# Nanobody replacements against a DUF3143 protein

One lysine stands out on the DUF3143 domain-containing protein from Prochlorococcus. It sits in a strand and meets two loops of a 124-residue nanobody, offering its charge to CDR2 and its backbone to CDR3. All structures and binding outcomes here are computed predictions, and none comes from an assay.

Target sequence: MFPSDTPINQHSLQALELWLKDLGATQDIENLSKWNLLLSNWNATIVFEQDDLSVIWESGGKLTKRLFSYCINREDIENAILQGP

Starting binder: EVQLLESGGGEVQPGGSLRLSCAASGFTVSNYGMSWYRQAPGKQREWVSYIDTADTINYAESVKGRFTISRDNAKNTLYLQMSSLRAEDTAVYYCAKLDESETEYEIEDAIDVWGQGTLVTVKP

Here is the predicted structure of the unmutated complex.
Amino acid sequence: MFPSDTPINQHSLQALELWLKDLGATQDIENLSKWNLLLSNWNATIVFEQDDLSVIWESGGKLTKRLFSYCINREDIENAILQGP
Amino acid sequence: EVQLLESGGGEVQPGGSLRLSCAASGFTVSNYGMSWYRQAPGKQREWVSYIDTADTINYAESVKGRFTISRDNAKNTLYLQMSSLRAEDTAVYYCAKLDESETEYEIEDAIDVWGQGTLVTVKP
Repeated sequence: MFPSDTPINQHSLQALELWLKDLGATQDIENLSKWNLLLSNWNATIVFEQDDLSVIWESGGKLTKRLFSYCINREDIENAILQGP
Repeated sequence: EVQLLESGGGEVQPGGSLRLSCAASGFTVSNYGMSWYRQAPGKQREWVSYIDTADTINYAESVKGRFTISRDNAKNTLYLQMSSLRAEDTAVYYCAKLDESETEYEIEDAIDVWGQGTLVTVKP
């Protein structure tokens, strides 16, 4: 129901979990704020932190980290995650 | 002066365990991202594990499930608990401190201090 141009901070927790599950991410058992997404070129770690959404992309032992404001639209964050660093 | 001093390396049989320590001075370990790297003879230095200031942890695929990164803030020390060791784990292990001041960065590029390394040898 939430339009894709809705900022992340305006989604319910359930909506965010469904969003990440629909992307193909899996929730970490020990840290429920942490999600893992296997992409063709990257292994992505997505974490809901206190002030920001954190994404770490790993490929071949190289890690790139990016912090996203919770005020950013869901579609913009999704596109950034899927595109990679 | 900011310094990192690794210890705990040594010889071990396959399947054995070791705990590496990285004592930090001149800064507070919990305020910075920290990482472990290793370099086998004749090979490039490779990433092993990373922990950020929010305690988000990542491992290289080759060590996942066998190695555990942690830190003890009271002792200002980073640890790498290694178990189920294999011959290919033989390397000099380095502790690294990050200076993460940007909103997007490659983690290796953010390293500003390296330790001197501690040798781990897994005998056949």

Numbering runs sequentially along each chain, which makes that lysine target K65. In the binder's CDR3, T103, Y105 and I107 form backbone hydrogen bonds with target L67, K65 and L63, respectively, while E104 and E108 form salt bridges with target R66 and K62. In CDR2, binder D52 pairs with target K65 but also lies near the like charge of target E49. Binder W47, in the framework, rests against target E58, G61 and L63.

Each step is compared with the baseline, the best design so far.

## Step 1: Y50W+T56G

Q: Is Y50W+T56G likely to make the binder stickier toward the target?

A: No, likely less sticky. In CDR2, binder Y50 lies against target I56 and L63, while binder T56 only grazes target T45, V47 and E49. The variant has no reliable modelled placement. Tryptophan may crowd the surface, or glycine may loosen the loop, but their effects cannot be separated.

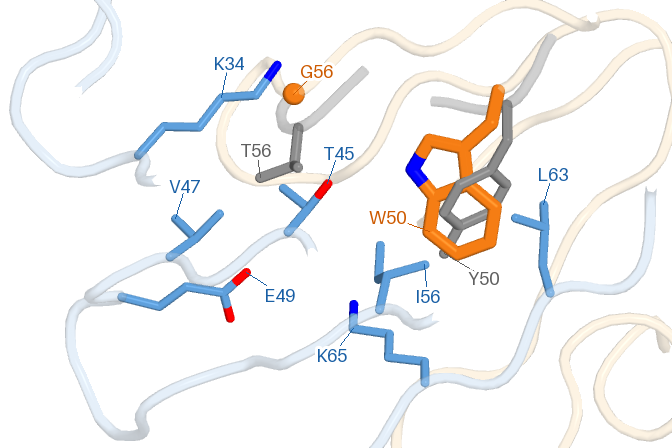
Y50W+T56G, with old side chains gray, new ones orange and target residues blue, including V47, I56 and L63. Here and below, any dashes link polar atoms that lie close in one sampled model; the discussion ignores those that don't recur across predictions.

## Step 2: T103S

Q: Does T103S make this a better binder in the prediction?

A: No, it is much the same. Both residues hold the CDR3 backbone hydrogen bond to target L67, suggesting that threonine's extra methyl group contributes little. The baseline keeps T103.

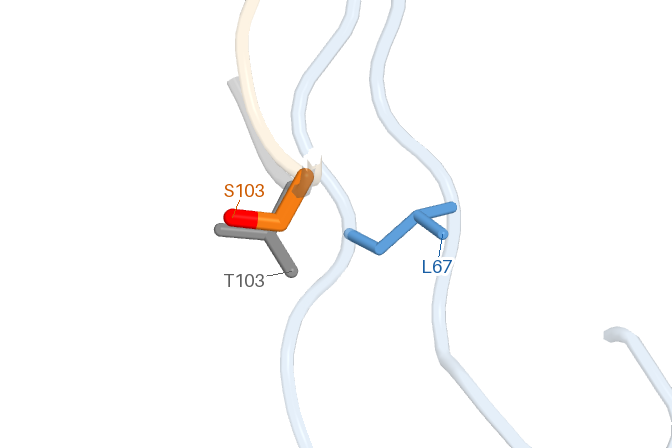
T103S beside target L67.

## Step 3: Y105A

Q: Is the Y105A variant predicted to bind less well than the baseline?

A: Yes, less well. Binder Y105 both packs against target K65 and hydrogen-bonds to its backbone. With alanine, no dependable bound arrangement emerges. Alanine could in principle make the same backbone bond, so the loss probably reflects the missing side-chain packing.

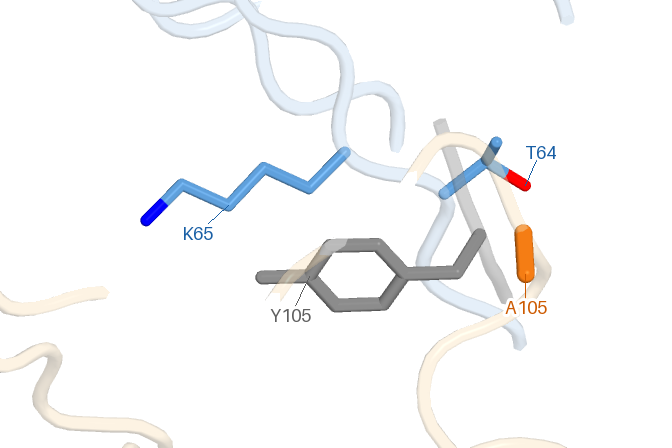
Y105A with target T64 and K65.

## Step 4: Y105R+E108Y

Q: Is the Y105R+E108Y variant modelled as a stronger binder?

A: No, as a weaker one. Its position on the target is uncertain, so only the old CDR3 contacts offer clues. Arginine brings positive charge where tyrosine lay against target K65, and removing binder E108 takes away the acid that paired with target K62. Either could hurt.

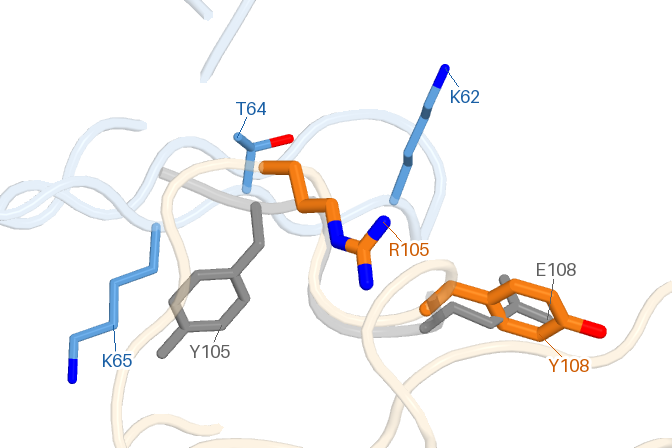
Y105R+E108Y with target K62, T64 and K65.

## Step 5: D55N+I107V

Q: What is the expected affinity change for the D55N+I107V variant?

A: An increase. In CDR3, valine keeps isoleucine's backbone bond and packing with target L63 but no longer rests on target K65. Binder position 55, in CDR2, has no lasting target contact before or after. The contacts do not explain the gain, and neither replacement can be credited alone. Both enter the baseline.

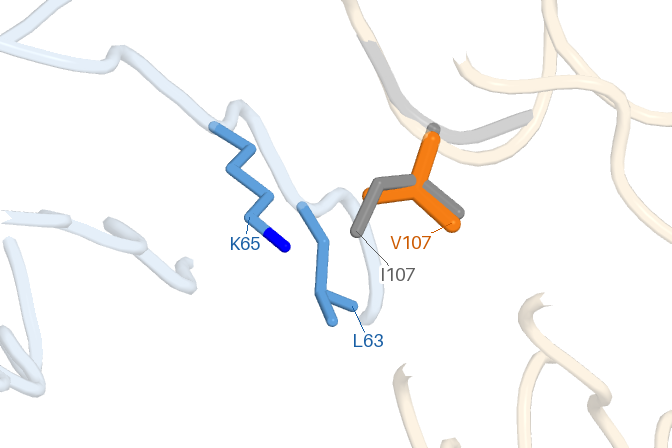
I107V with target L63 and K65.

## Step 6: N58Y+E106D

Q: Briefly, what does N58Y+E106D do to predicted binding?

A: It impairs it. In CDR2, binder position 58 trades a hydrogen bond to target T45 for packing on target T45 and I56. In CDR3, binder E106 only brushes target L63 and T64, whereas aspartate packs and forms a salt bridge with target K62 and hydrogen-bonds to target T64. These contacts look favorable and leave the loss unexplained.

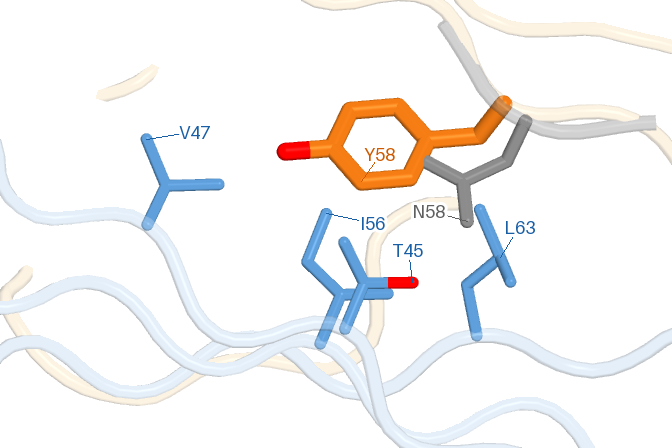
N58Y with target T45, V47, I56 and L63.

## Step 7: V107Y

Q: Is V107Y likely to make the binder stickier?

A: No, likely less sticky. Binder V107 sits against target L63, with their backbones hydrogen-bonded, and the tyrosine variant cannot be placed with confidence. Since valine and isoleucine both fit, a large ring may be too bulky to let the backbones pair.

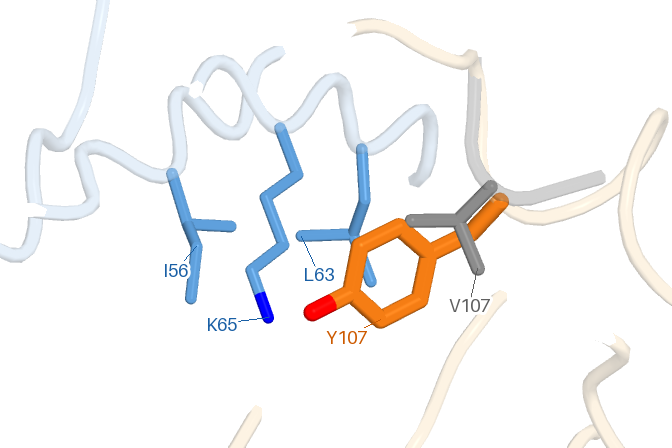
V107Y with target I56, L63 and K65.

## Step 8: T56R

Q: Does T56R make this a better binder, as computed?

A: No, a far worse one. In the current baseline, binder T56 packs against target V47, while arginine yields no trustworthy complex. A long, charged side chain may suit that nonpolar contact poorly, and nearby target K34 could repel it.

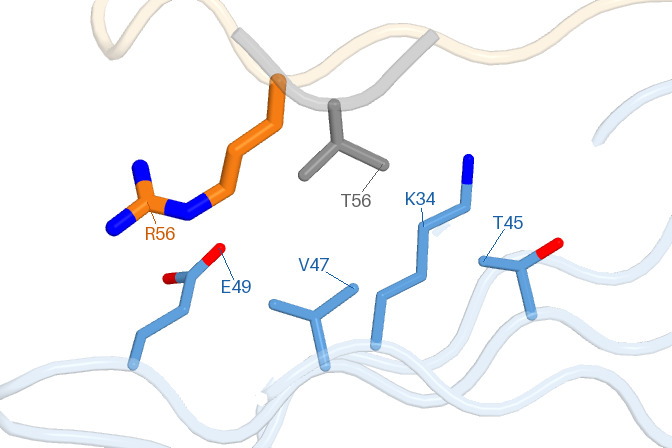
T56R with target K34, T45, V47 and E49.

## Step 9: N58F

Q: Is the N58F variant expected to bind less well than the baseline?

A: No, about as well. Phenylalanine gives up the hydrogen bond to target T45 and lies across target T45, I56 and L63. The new packing may roughly repay the lost bond. The baseline keeps N58.

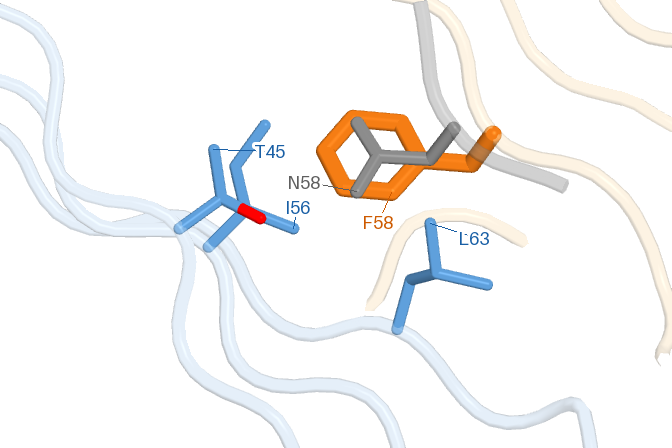
N58F with target T45, I56 and L63.

## Step 10: T56V

Q: Is the T56V variant predicted to be a stronger binder?

A: No, it should bind about as well. Valine has nearly threonine's shape, with a methyl in place of the hydroxyl, and both touch target V47. Compact shape seems to matter more here than the hydroxyl. Binder T56 stays.

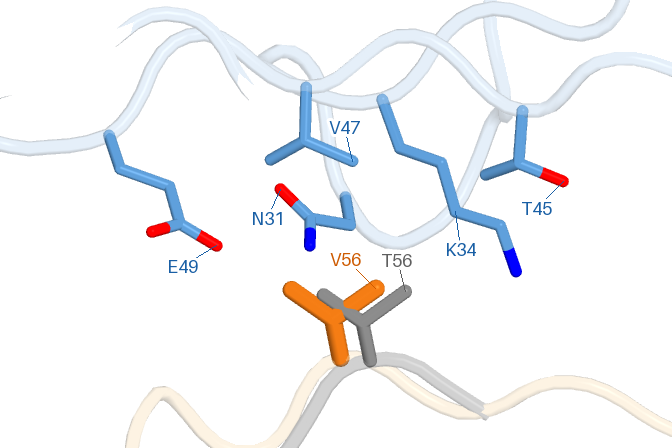
T56V amid target N31, K34, T45, V47 and E49.

## Step 11: T103R

Q: What is the expected affinity change for the T103R variant?

A: A large increase. Arginine preserves the backbone bond to target L67, adds packing against that leucine and forms a salt bridge with target D52. Its length and positive charge probably explain the gain, since the short, neutral threonine and serine make neither added contact. T103R joins the baseline.

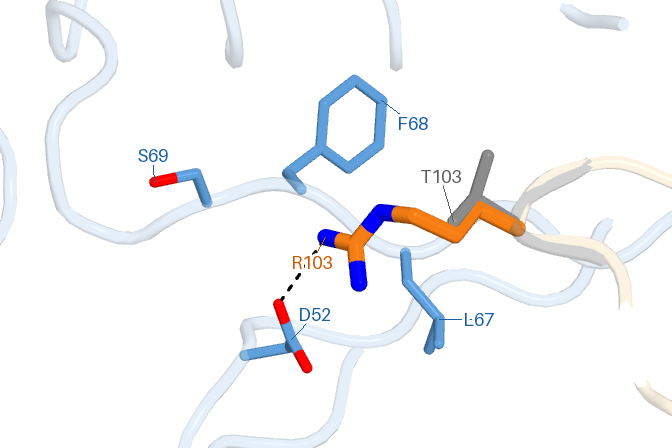
T103R with target D52, L67, F68 and S69.

## Step 12: N58L

Q: Briefly, what does N58L do to modelled binding?

A: It improves it. Leucine exchanges the hydrogen bond to target T45 for packing against target T45 and I56, and binder Y50 gains a hydrogen bond to target K65. Phenylalanine covers this patch without benefit, so leucine's smaller, branched shape may fit better, perhaps letting Y50 settle into its new bond. N58L is carried forward.

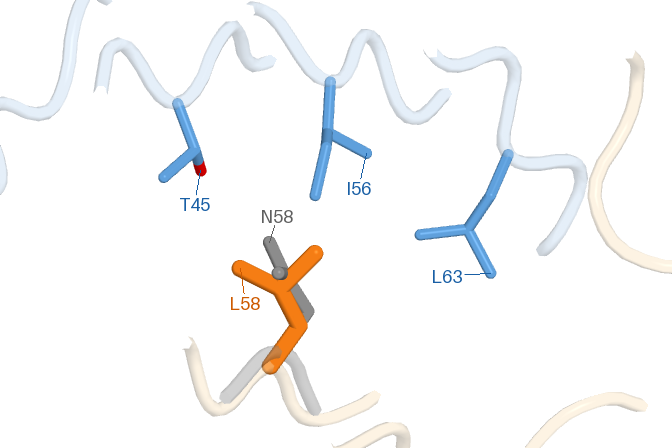
N58L with target T45, I56 and L63.

## Step 13: E104Q

Q: Is E104Q likely to make the binder stickier?

A: No, binding is likely unchanged. Glutamine loses this CDR3 salt bridge to target R66 but still lies against the arginine. The charge pair apparently adds little, perhaps because water competes for both partners. The baseline retains E104.

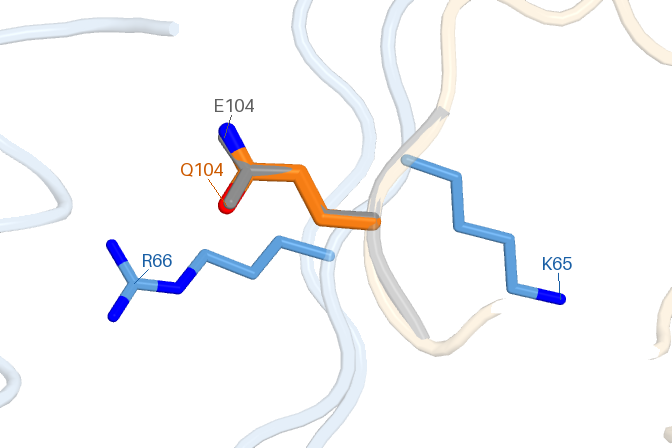
E104Q with target K65 and R66.

## Step 14: R103Q+Y105M

Q: Does R103Q+Y105M give a better binder in the prediction?

A: No, a worse one. Both backbone bonds survive, and methionine packs against target K65 as tyrosine does. Glutamine, however, loses the salt bridge to target D52 and the packing on target L67. Step 11 makes that the likelier cause, though methionine may share in the loss.

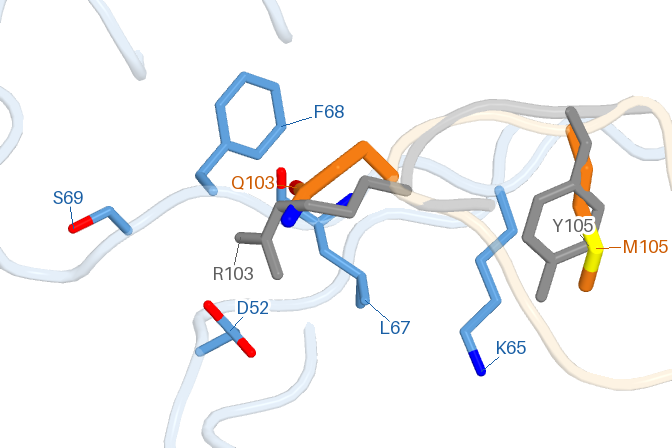
R103Q+Y105M with target residues including D52, K65 and L67.

## Step 15: Y105F

Q: Is the Y105F variant computed to bind less well than the baseline?

A: No, about as well. Phenylalanine keeps the backbone bond and packing with target K65, and binder E100 gains a salt bridge to that lysine. The tyrosine hydroxyl looks dispensable, although the new bridge could mask a small cost. Binder Y105 stays.

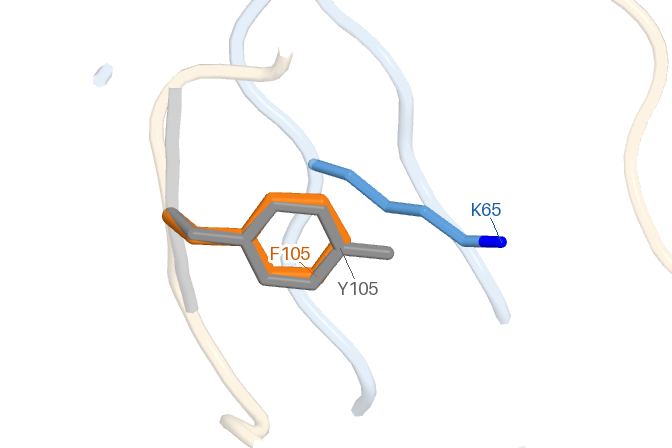
Y105F beside target K65.

## Step 16: Y50F+T56M

Q: Is the Y50F+T56M variant expected to be a stronger binder?

A: No, a weaker one. Phenylalanine touches target I56 and L63 but lacks the hydroxyl to hydrogen-bond with target K65. Methionine still meets target V47, though it is longer and more flexible than threonine. The lost bond is a plausible cause, but this pair does not isolate it.

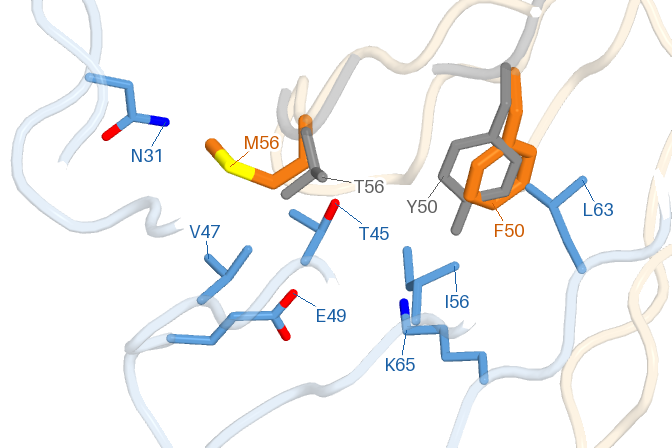
Y50F+T56M with target residues including V47, I56, L63 and K65.

## The resulting design

The best design carries D55N+N58L+T103R+I107V. It is predicted to bind far better than the starting binder, and its interface is modelled with confidence.

Final sequence: EVQLLESGGGEVQPGGSLRLSCAASGFTVSNYGMSWYRQAPGKQREWVSYIDTANTILYAESVKGRFTISRDNAKNTLYLQMSSLRAEDTAVYYCAKLDESEREYEVEDAIDVWGQGTLVTVKP

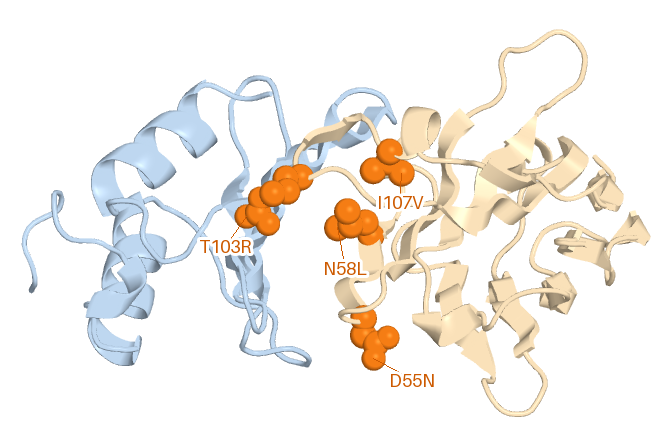
The whole final complex, with the target pale blue, the binder pale orange and side chains that differ from the start as orange spheres.

## What this target wants from a binder

The predictions favor a CDR3 whose positions 103, 105 and 107 pair backbone to backbone with target L67, K65 and L63. The clearest gain comes from arginine at binder position 103, which reaches target D52. An aromatic ring suits binder position 105, and a compact aliphatic residue suits 107, although valine's advantage appears only together with D55N. Binder position 104 accepts glutamate or glutamine against target R66.

In CDR2, they favor leucine at 58 against target T45 and I56, threonine or valine at 56 against target V47, and tyrosine at 50 within reach of target K65. The packing of binder W47, the salt bridge from binder D52 and the backbone bond from binder I57 to target K34 persist, but no replacement tests them.

The changes to avoid in the binder are arginine at 56 above all, tyrosine at 107 and alanine at 105. The unfavorable double replacements warn only against those combinations, and extra contacts alone do not guarantee better predicted binding.